Biochemist: The target is ribosomal silencing factor RsfS from Micrococcaceae: MGAHADSIALVHAAALAASEKKAENQVALDVADRLGVTDAFLIVSGSSEPQVNAIVDEIQAKLLEKFDLRPVRREGFGMGRWVLLDYGDVVVHVQHQEDRVFYALERLWADCPVIDLPTEVAQEQH

The starting binder is a nanobody, numbered sequentially along its chain: QLQLQESGPGLVKPSETLSLTCTVSGGSEVDKDAAYGWIRQPPGKGLEWIGHISQSGLTSYNPSLENRVTISVDTSKNQFSLKLSSVTAADTAVYYCARHQFYILNGRLEFFLYRGQGTLVTVSS

What is the site like?

Structural biologist: It spans target helices bearing L35, F102, Y103 and L108, and strands bearing F41, R73 and W82. All structures and outcomes here are computed predictions about that interface, not measurements.

Biochemist: Binder A98 rests on target F102, binder F102 on target W109, and binder R108 on like-charged target R73. Suppose A98F, F102I and R108D are introduced. What happens?

Structural biologist: Binding probably weakens. No reliable pose emerges, so the cause is unclear.

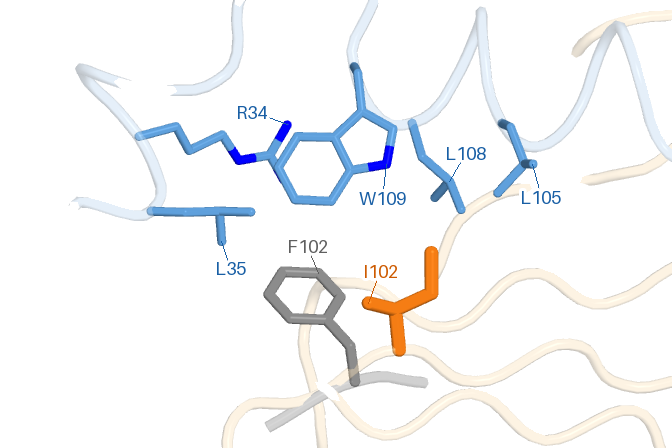
F102I near target L35 and W109, with the old side chain gray, the new orange and target residues blue. Dashes in these pictures mark polar contacts in a single prediction; a bond that most other predictions lack is treated as absent in the text.

Biochemist: Binder F102 contacts target W109, G107 grazes target V37, and L113 lies against target W82 and Y103. Does the F102V, G107D, L113G variant enhance binding?

Structural biologist: Yes, in the prediction, so it becomes the template for further substitutions. V102 keeps target W109, D107 has no steady partner, and G113 only brushes the two rings. Binder D33 gains a salt bridge to target R34. Less bulk may let CDR3 settle better.

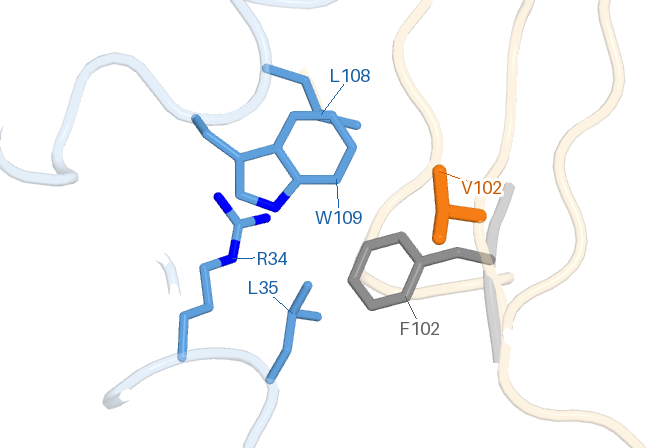
F102V near target L35 and W109.

Biochemist: Binder S60, in CDR2, grazes target R107, while V102 meets target W109. Do S60F and V102S leave binding intact?

Structural biologist: No, predicted binding is severely impaired, with no dependable pose. Serine may be too polar beside tryptophan, or phenylalanine too bulky.

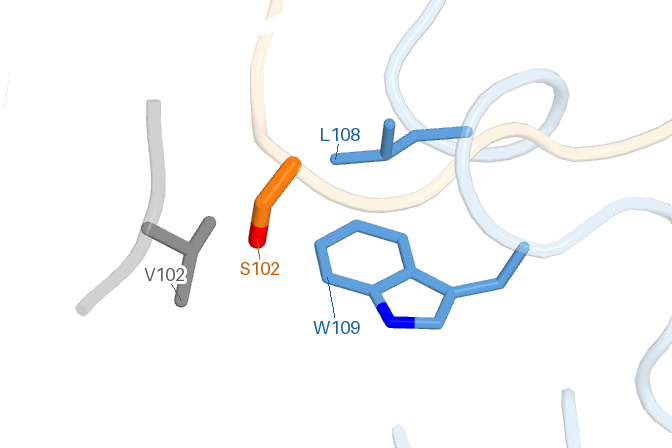
V102S, overlaid on the template's pose, with target L108 and W109.

Biochemist: Binder S60 and G113 make glancing contacts, whereas H100 hydrogen-bonds to target Y103's backbone and touches target Y103, L105 and L108. Should S60N, H100E and G113E keep, gain or lose binding?

Structural biologist: They likely lose a great deal. The placement is uncertain, but two new carboxylates may suit this hydrophobic patch poorly.

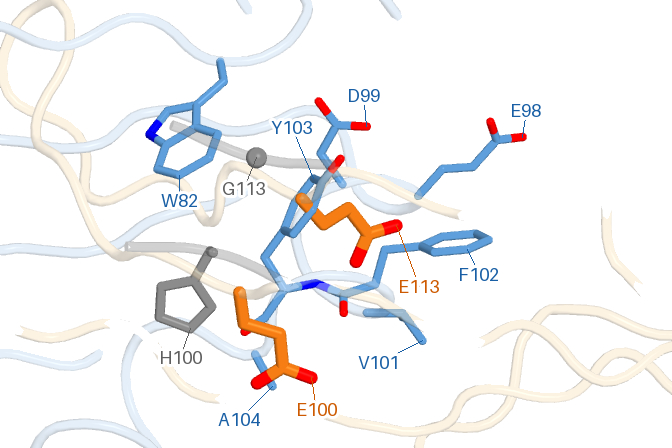
H100E and G113E, overlaid on the template's pose, with target W82 and Y103.

Biochemist: Binder A34 skims target L108, and F112 skims target W82. Do A34S and F112K tighten or loosen the modelled complex?

Structural biologist: They tighten it and join the template. S34 has no steady contact, and K112 still skims W82. Binder H52 picks up target A104 while other packing is lost, leaving no clear explanation.

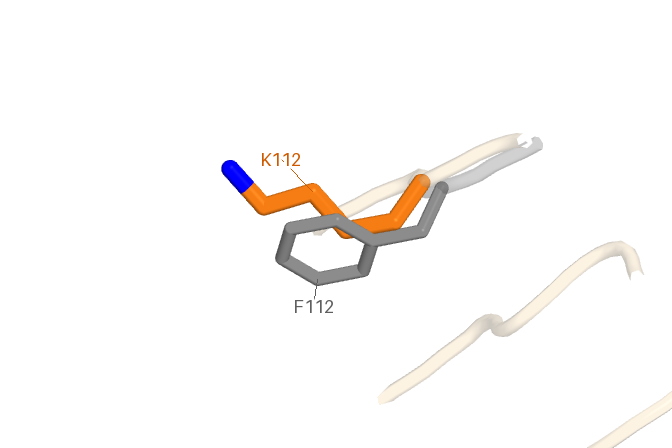
F112K, with no target residue close enough to draw.

Biochemist: Binder H52 touches target A104; L109 lies on target V37 and F41, with a backbone hydrogen bond to target R73. What if H52F and L109Q are introduced?

Structural biologist: Binding probably weakens. F52 adds target Y103. Q109 keeps the backbone bond, meets target L35 and hydrogen-bonds to target T38, but leaves V37 and F41. Losing that hydrophobic packing may outweigh the gains.

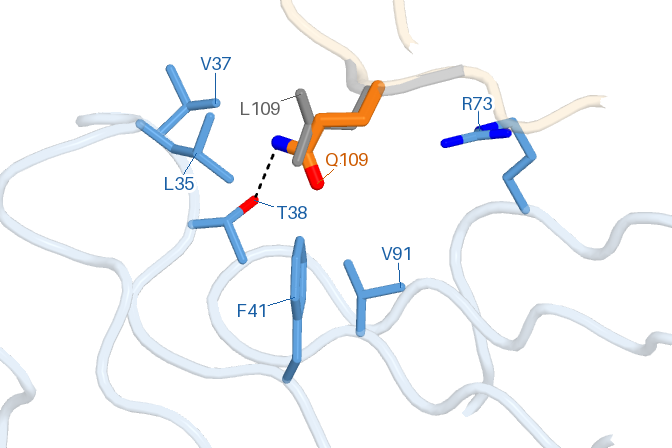
L109Q among target L35, V37, T38 and F41.

Biochemist: Binder D33, in CDR1, now lacks a steady partner, and S60 grazes target R107. Do D33Y and S60D enhance binding?

Structural biologist: Yes, predicted binding improves, and both are kept. Y33 nestles against target L35 and W109 and hydrogen-bonds to target R34's backbone. D60 forms a salt bridge with R107. Either the aromatic packing or the charge pairing could help.

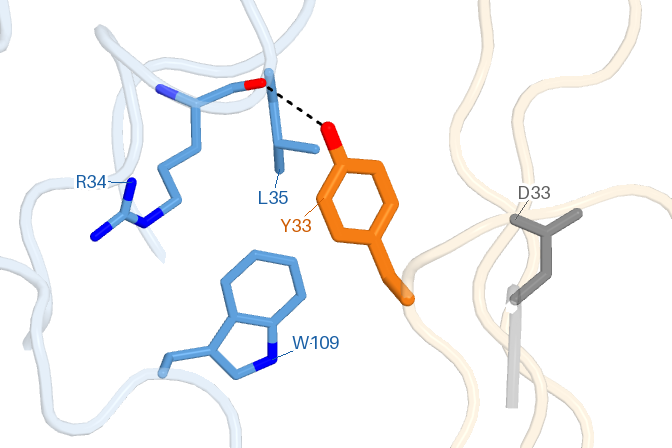
D33Y beside target R34, L35 and W109.

Biochemist: Binder Y33 holds those contacts, and L109 covers target L35, V37, T38 and F41. Do Y33D and L109H leave binding intact?

Structural biologist: No, it is predicted to fall sharply. D33 loses the tyrosine's contacts, and H109 retains only L35 and the backbone bond to target R73. Both substitutions plausibly uncover the same hydrophobic patch.

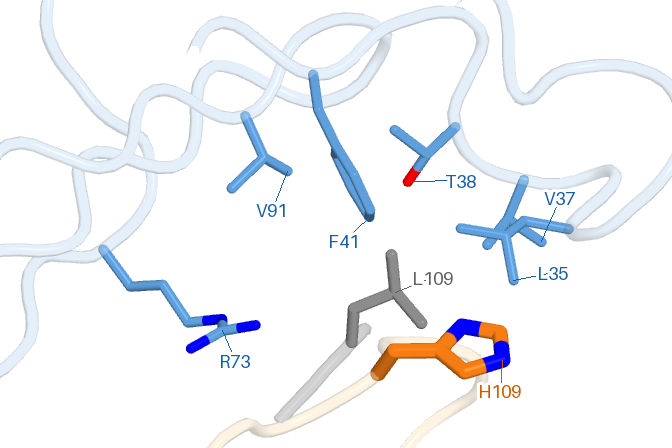
L109H among target L35, V37 and F41.

Biochemist: Binder L109 occupies that patch, while K112 touches nothing consistently. Is the L109N, K112Y variant expected to keep, gain or lose binding?

Structural biologist: It likely loses heavily and has no trustworthy pose. A polar replacement for leucine is again a suspect.

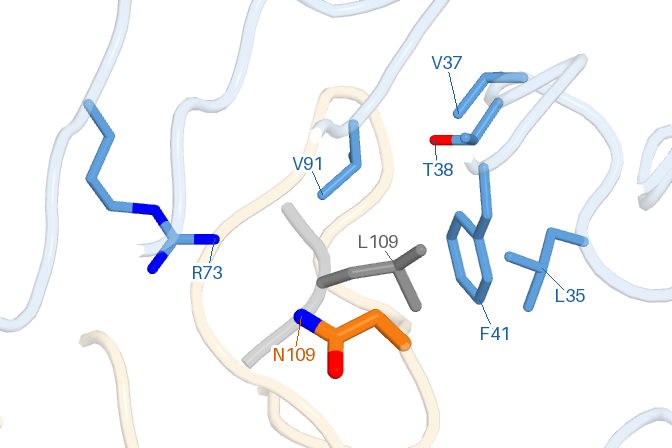
L109N with target V37, T38 and F41.

Biochemist: Binder Q101 and Y103, in CDR3, have no stable target contacts. Do Q101E and Y103R tighten or loosen the modelled complex?

Structural biologist: They tighten it and are carried forward, though neither engages the target. Binder R108 gains a hydrogen bond to target G88's backbone, while Y33 loses its own to target R34. The effect may be indirect.

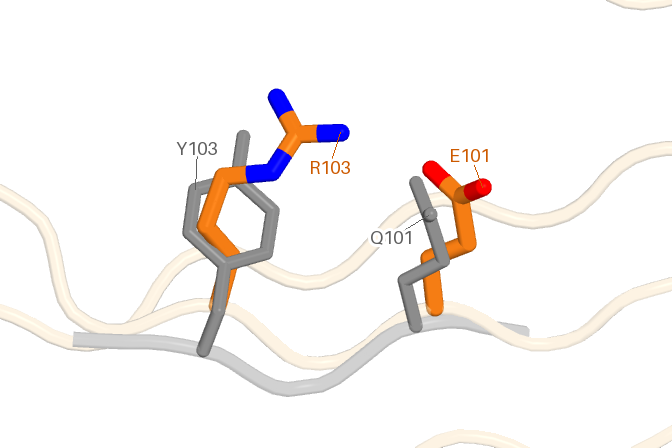
Q101E and Y103R, with no target residue within drawing range.

Biochemist: Binder D107 brushes target V37, and R108 bonds to target G88 and forms a salt bridge with target D86. Suppose D107S and R108A are introduced?

Structural biologist: Binding probably weakens greatly, with no convincing pose. Alanine may be too short to replace arginine's contacts.

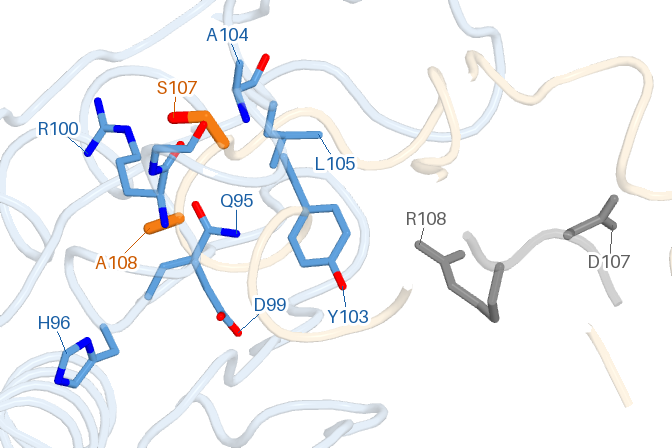
R108A and D107S, overlaid on the template's pose, with target D99 and Y103.

Biochemist: Binder A35 touches target L108; binder Q55 and L105 lack steady partners. Do A35L, Q55N and L105I enhance binding?

Structural biologist: No, they reduce predicted binding. Binder L35 keeps that contact, and the other two stay unengaged. Binder R108 loses its bonds to target D86 and G88, and W49 leaves target A104, suggesting a shifted fit.

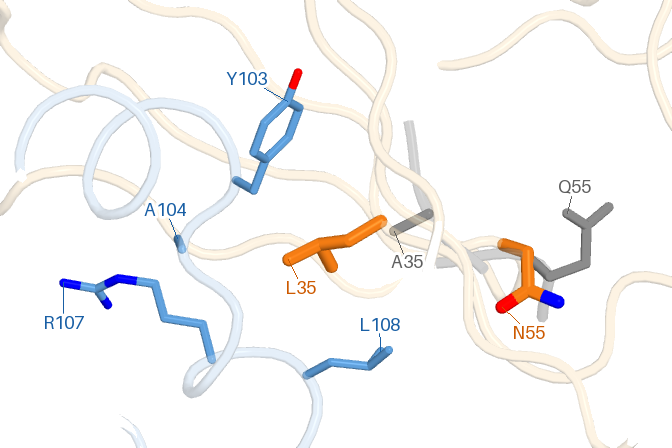
A35L and Q55N with target A104, R107 and L108.

Biochemist: Binder Y36 and Q55 make no lasting contact, while E110 sits near like-charged target E75. Do Y36S, Q55N and E110H leave binding intact?

Structural biologist: Yes, they are predicted to improve it, and all enter the template. S36 and N55 remain unengaged, but H110 leans on target R73 and hydrogen-bonds to both R73 and E75. Replacing repulsion with hydrogen bonds likely helps, even though binder R108 again loses its salt bridge.

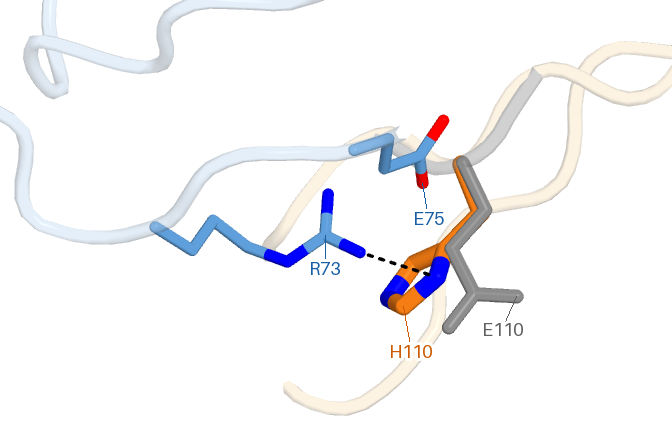
E110H beside target R73 and E75.

Biochemist: Binder S34 skims target L108, G113 skims target W82 and Y103, and Y114 makes a backbone hydrog­en bond to that tyrosine. Should S34D, G113D and Y114R keep, gain or lose binding?

Structural biologist: A large loss is likely. D34 has no steady partner, D113 presses against both rings, and R114 loses the bond. Burying a charge against aromatics may be costly.

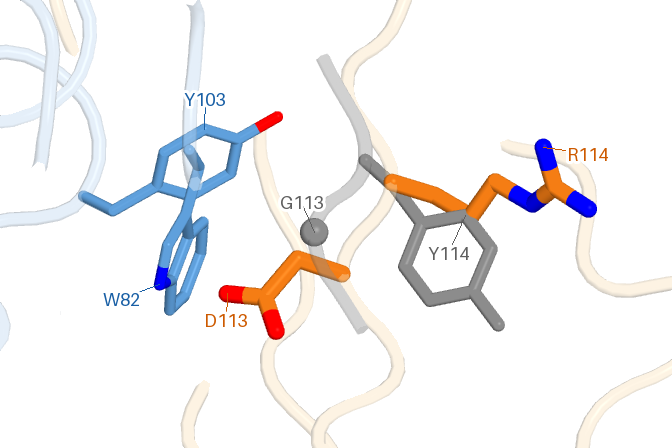
G113D and Y114R beside target W82 and Y103.

Biochemist: Binder S54 grazes target L108, D60 pairs with target R107, and G113 skims those rings. Do S54N, D60N and G113L tighten or loosen the modelled complex?

Structural biologist: They loosen it greatly. N54 still grazes, N60 loses the salt bridge, and L113 contacts both rings. Binder H110 and F111 lose hydrogen bonds to target R73 and E75 respectively, so leucine may displace CDR3.

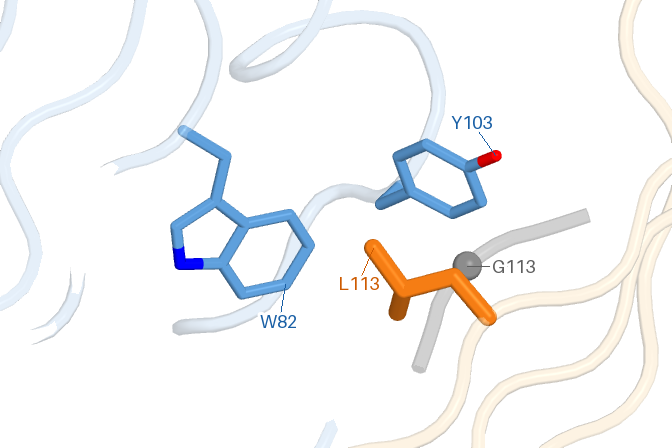
G113L beside target W82 and Y103.

Biochemist: Binder R99 brushes target Y103, and R108 lies along target V72 and R73. What would R99N and R108F do?

Structural biologist: Probably weaken binding severely. Without a credible pose the cause is uncertain, though removing two positive charges may matter against this acidic target.

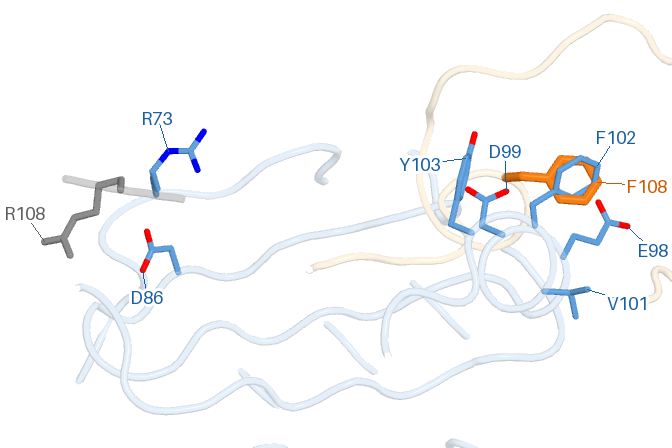
R108F, overlaid on the template's pose, with target R73 and D86.

Biochemist: Binder D60 pairs with target R107; H100 touches target Y103 and L105, bonding to the former's backbone. Do D60N and H100Q enhance binding?

Structural biologist: No, predicted binding is essentially unaltered, and the template stays. N60 hydrogen-bonds to R107's backbone, and Q100 keeps only packing against Y103. Binder R108 regains its salt bridge to target D86, perhaps compensating.

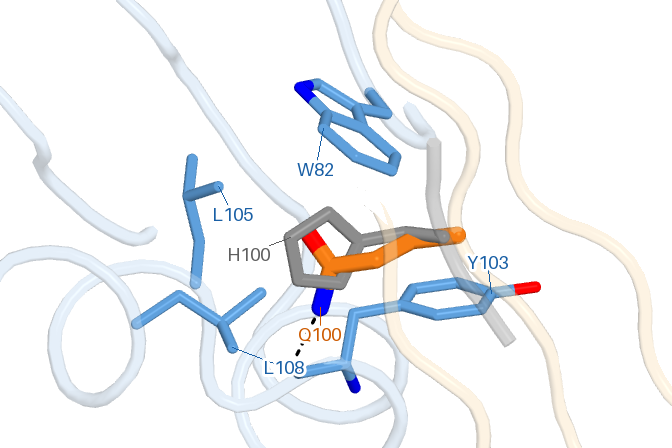
H100Q near target Y103 and L105.

Biochemist: Binder Y33 engages target R34, L35 and W109, while S54 and G113 hardly reach the target. Do Y33T, S54K and G113D leave binding intact?

Structural biologist: No, modelled binding drops steeply. T33 merely brushes R34, although K54 gains packing and a hydrogen bond with target L108, as D113 does with target Y103. Binder F111 again loses its bond to target E75. Lost aromatic packing and a displaced CDR3 may both contribute.

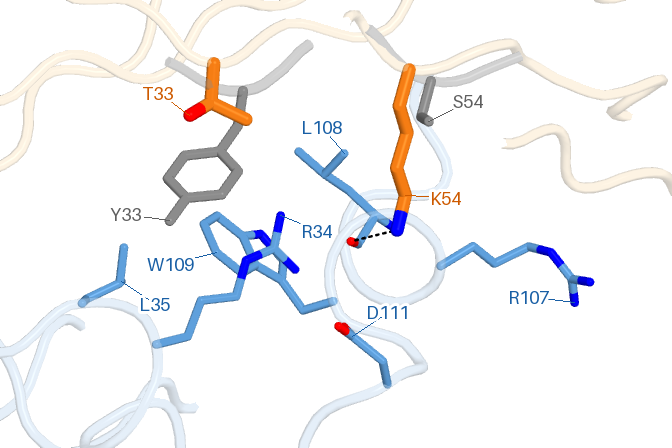
Y33T and S54K with target R34, L35, L108 and W109.

Biochemist: Which design is best overall?

Structural biologist: The template carrying D33Y, A34S, Y36S, Q55N, S60D, Q101E, F102V, Y103R, G107D, E110H, F112K and L113G. It has a confidently modelled interface and far better predicted binding than the start: QLQLQESGPGLVKPSETLSLTCTVSGGSEVDKYSASGWIRQPPGKGLEWIGHISNSGLTDYNPSLENRVTISVDTSKNQFSLKLSSVTAADTAVYYCARHEVRILNDRLHFKGYRGQGTLVTVSS

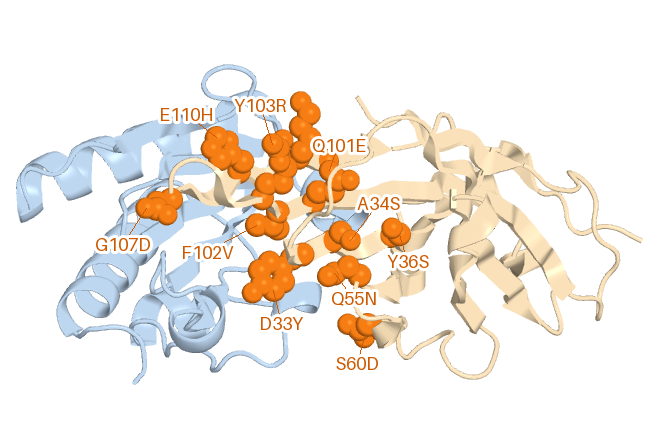
The final complex, with the target pale blue, the binder pale orange and substituted side chains as orange spheres.

Biochemist: What does this target want from a binder?

Structural biologist: The predictions favor hydrophobic packing: binder L109 on target L35, V37 and F41; F111 on target F41, W82 and L84; and Y33 on target L35 and W109. Binder framework residues I39, L47 and Y96 surround target F102.

They also favor matched polar partners, with binder H110 bonding to target R73 and E75, and D60 pairing with target R107, although that salt bridge appears replaceable. Arginine at binder position 108, valine at 102 and glycine at 113 seem worth keeping.

They disfavor polar residues at 109, small polar replacements for Y33, and bulk or negative charge at 113. Since every variant combines substitutions, each preference remains an inference.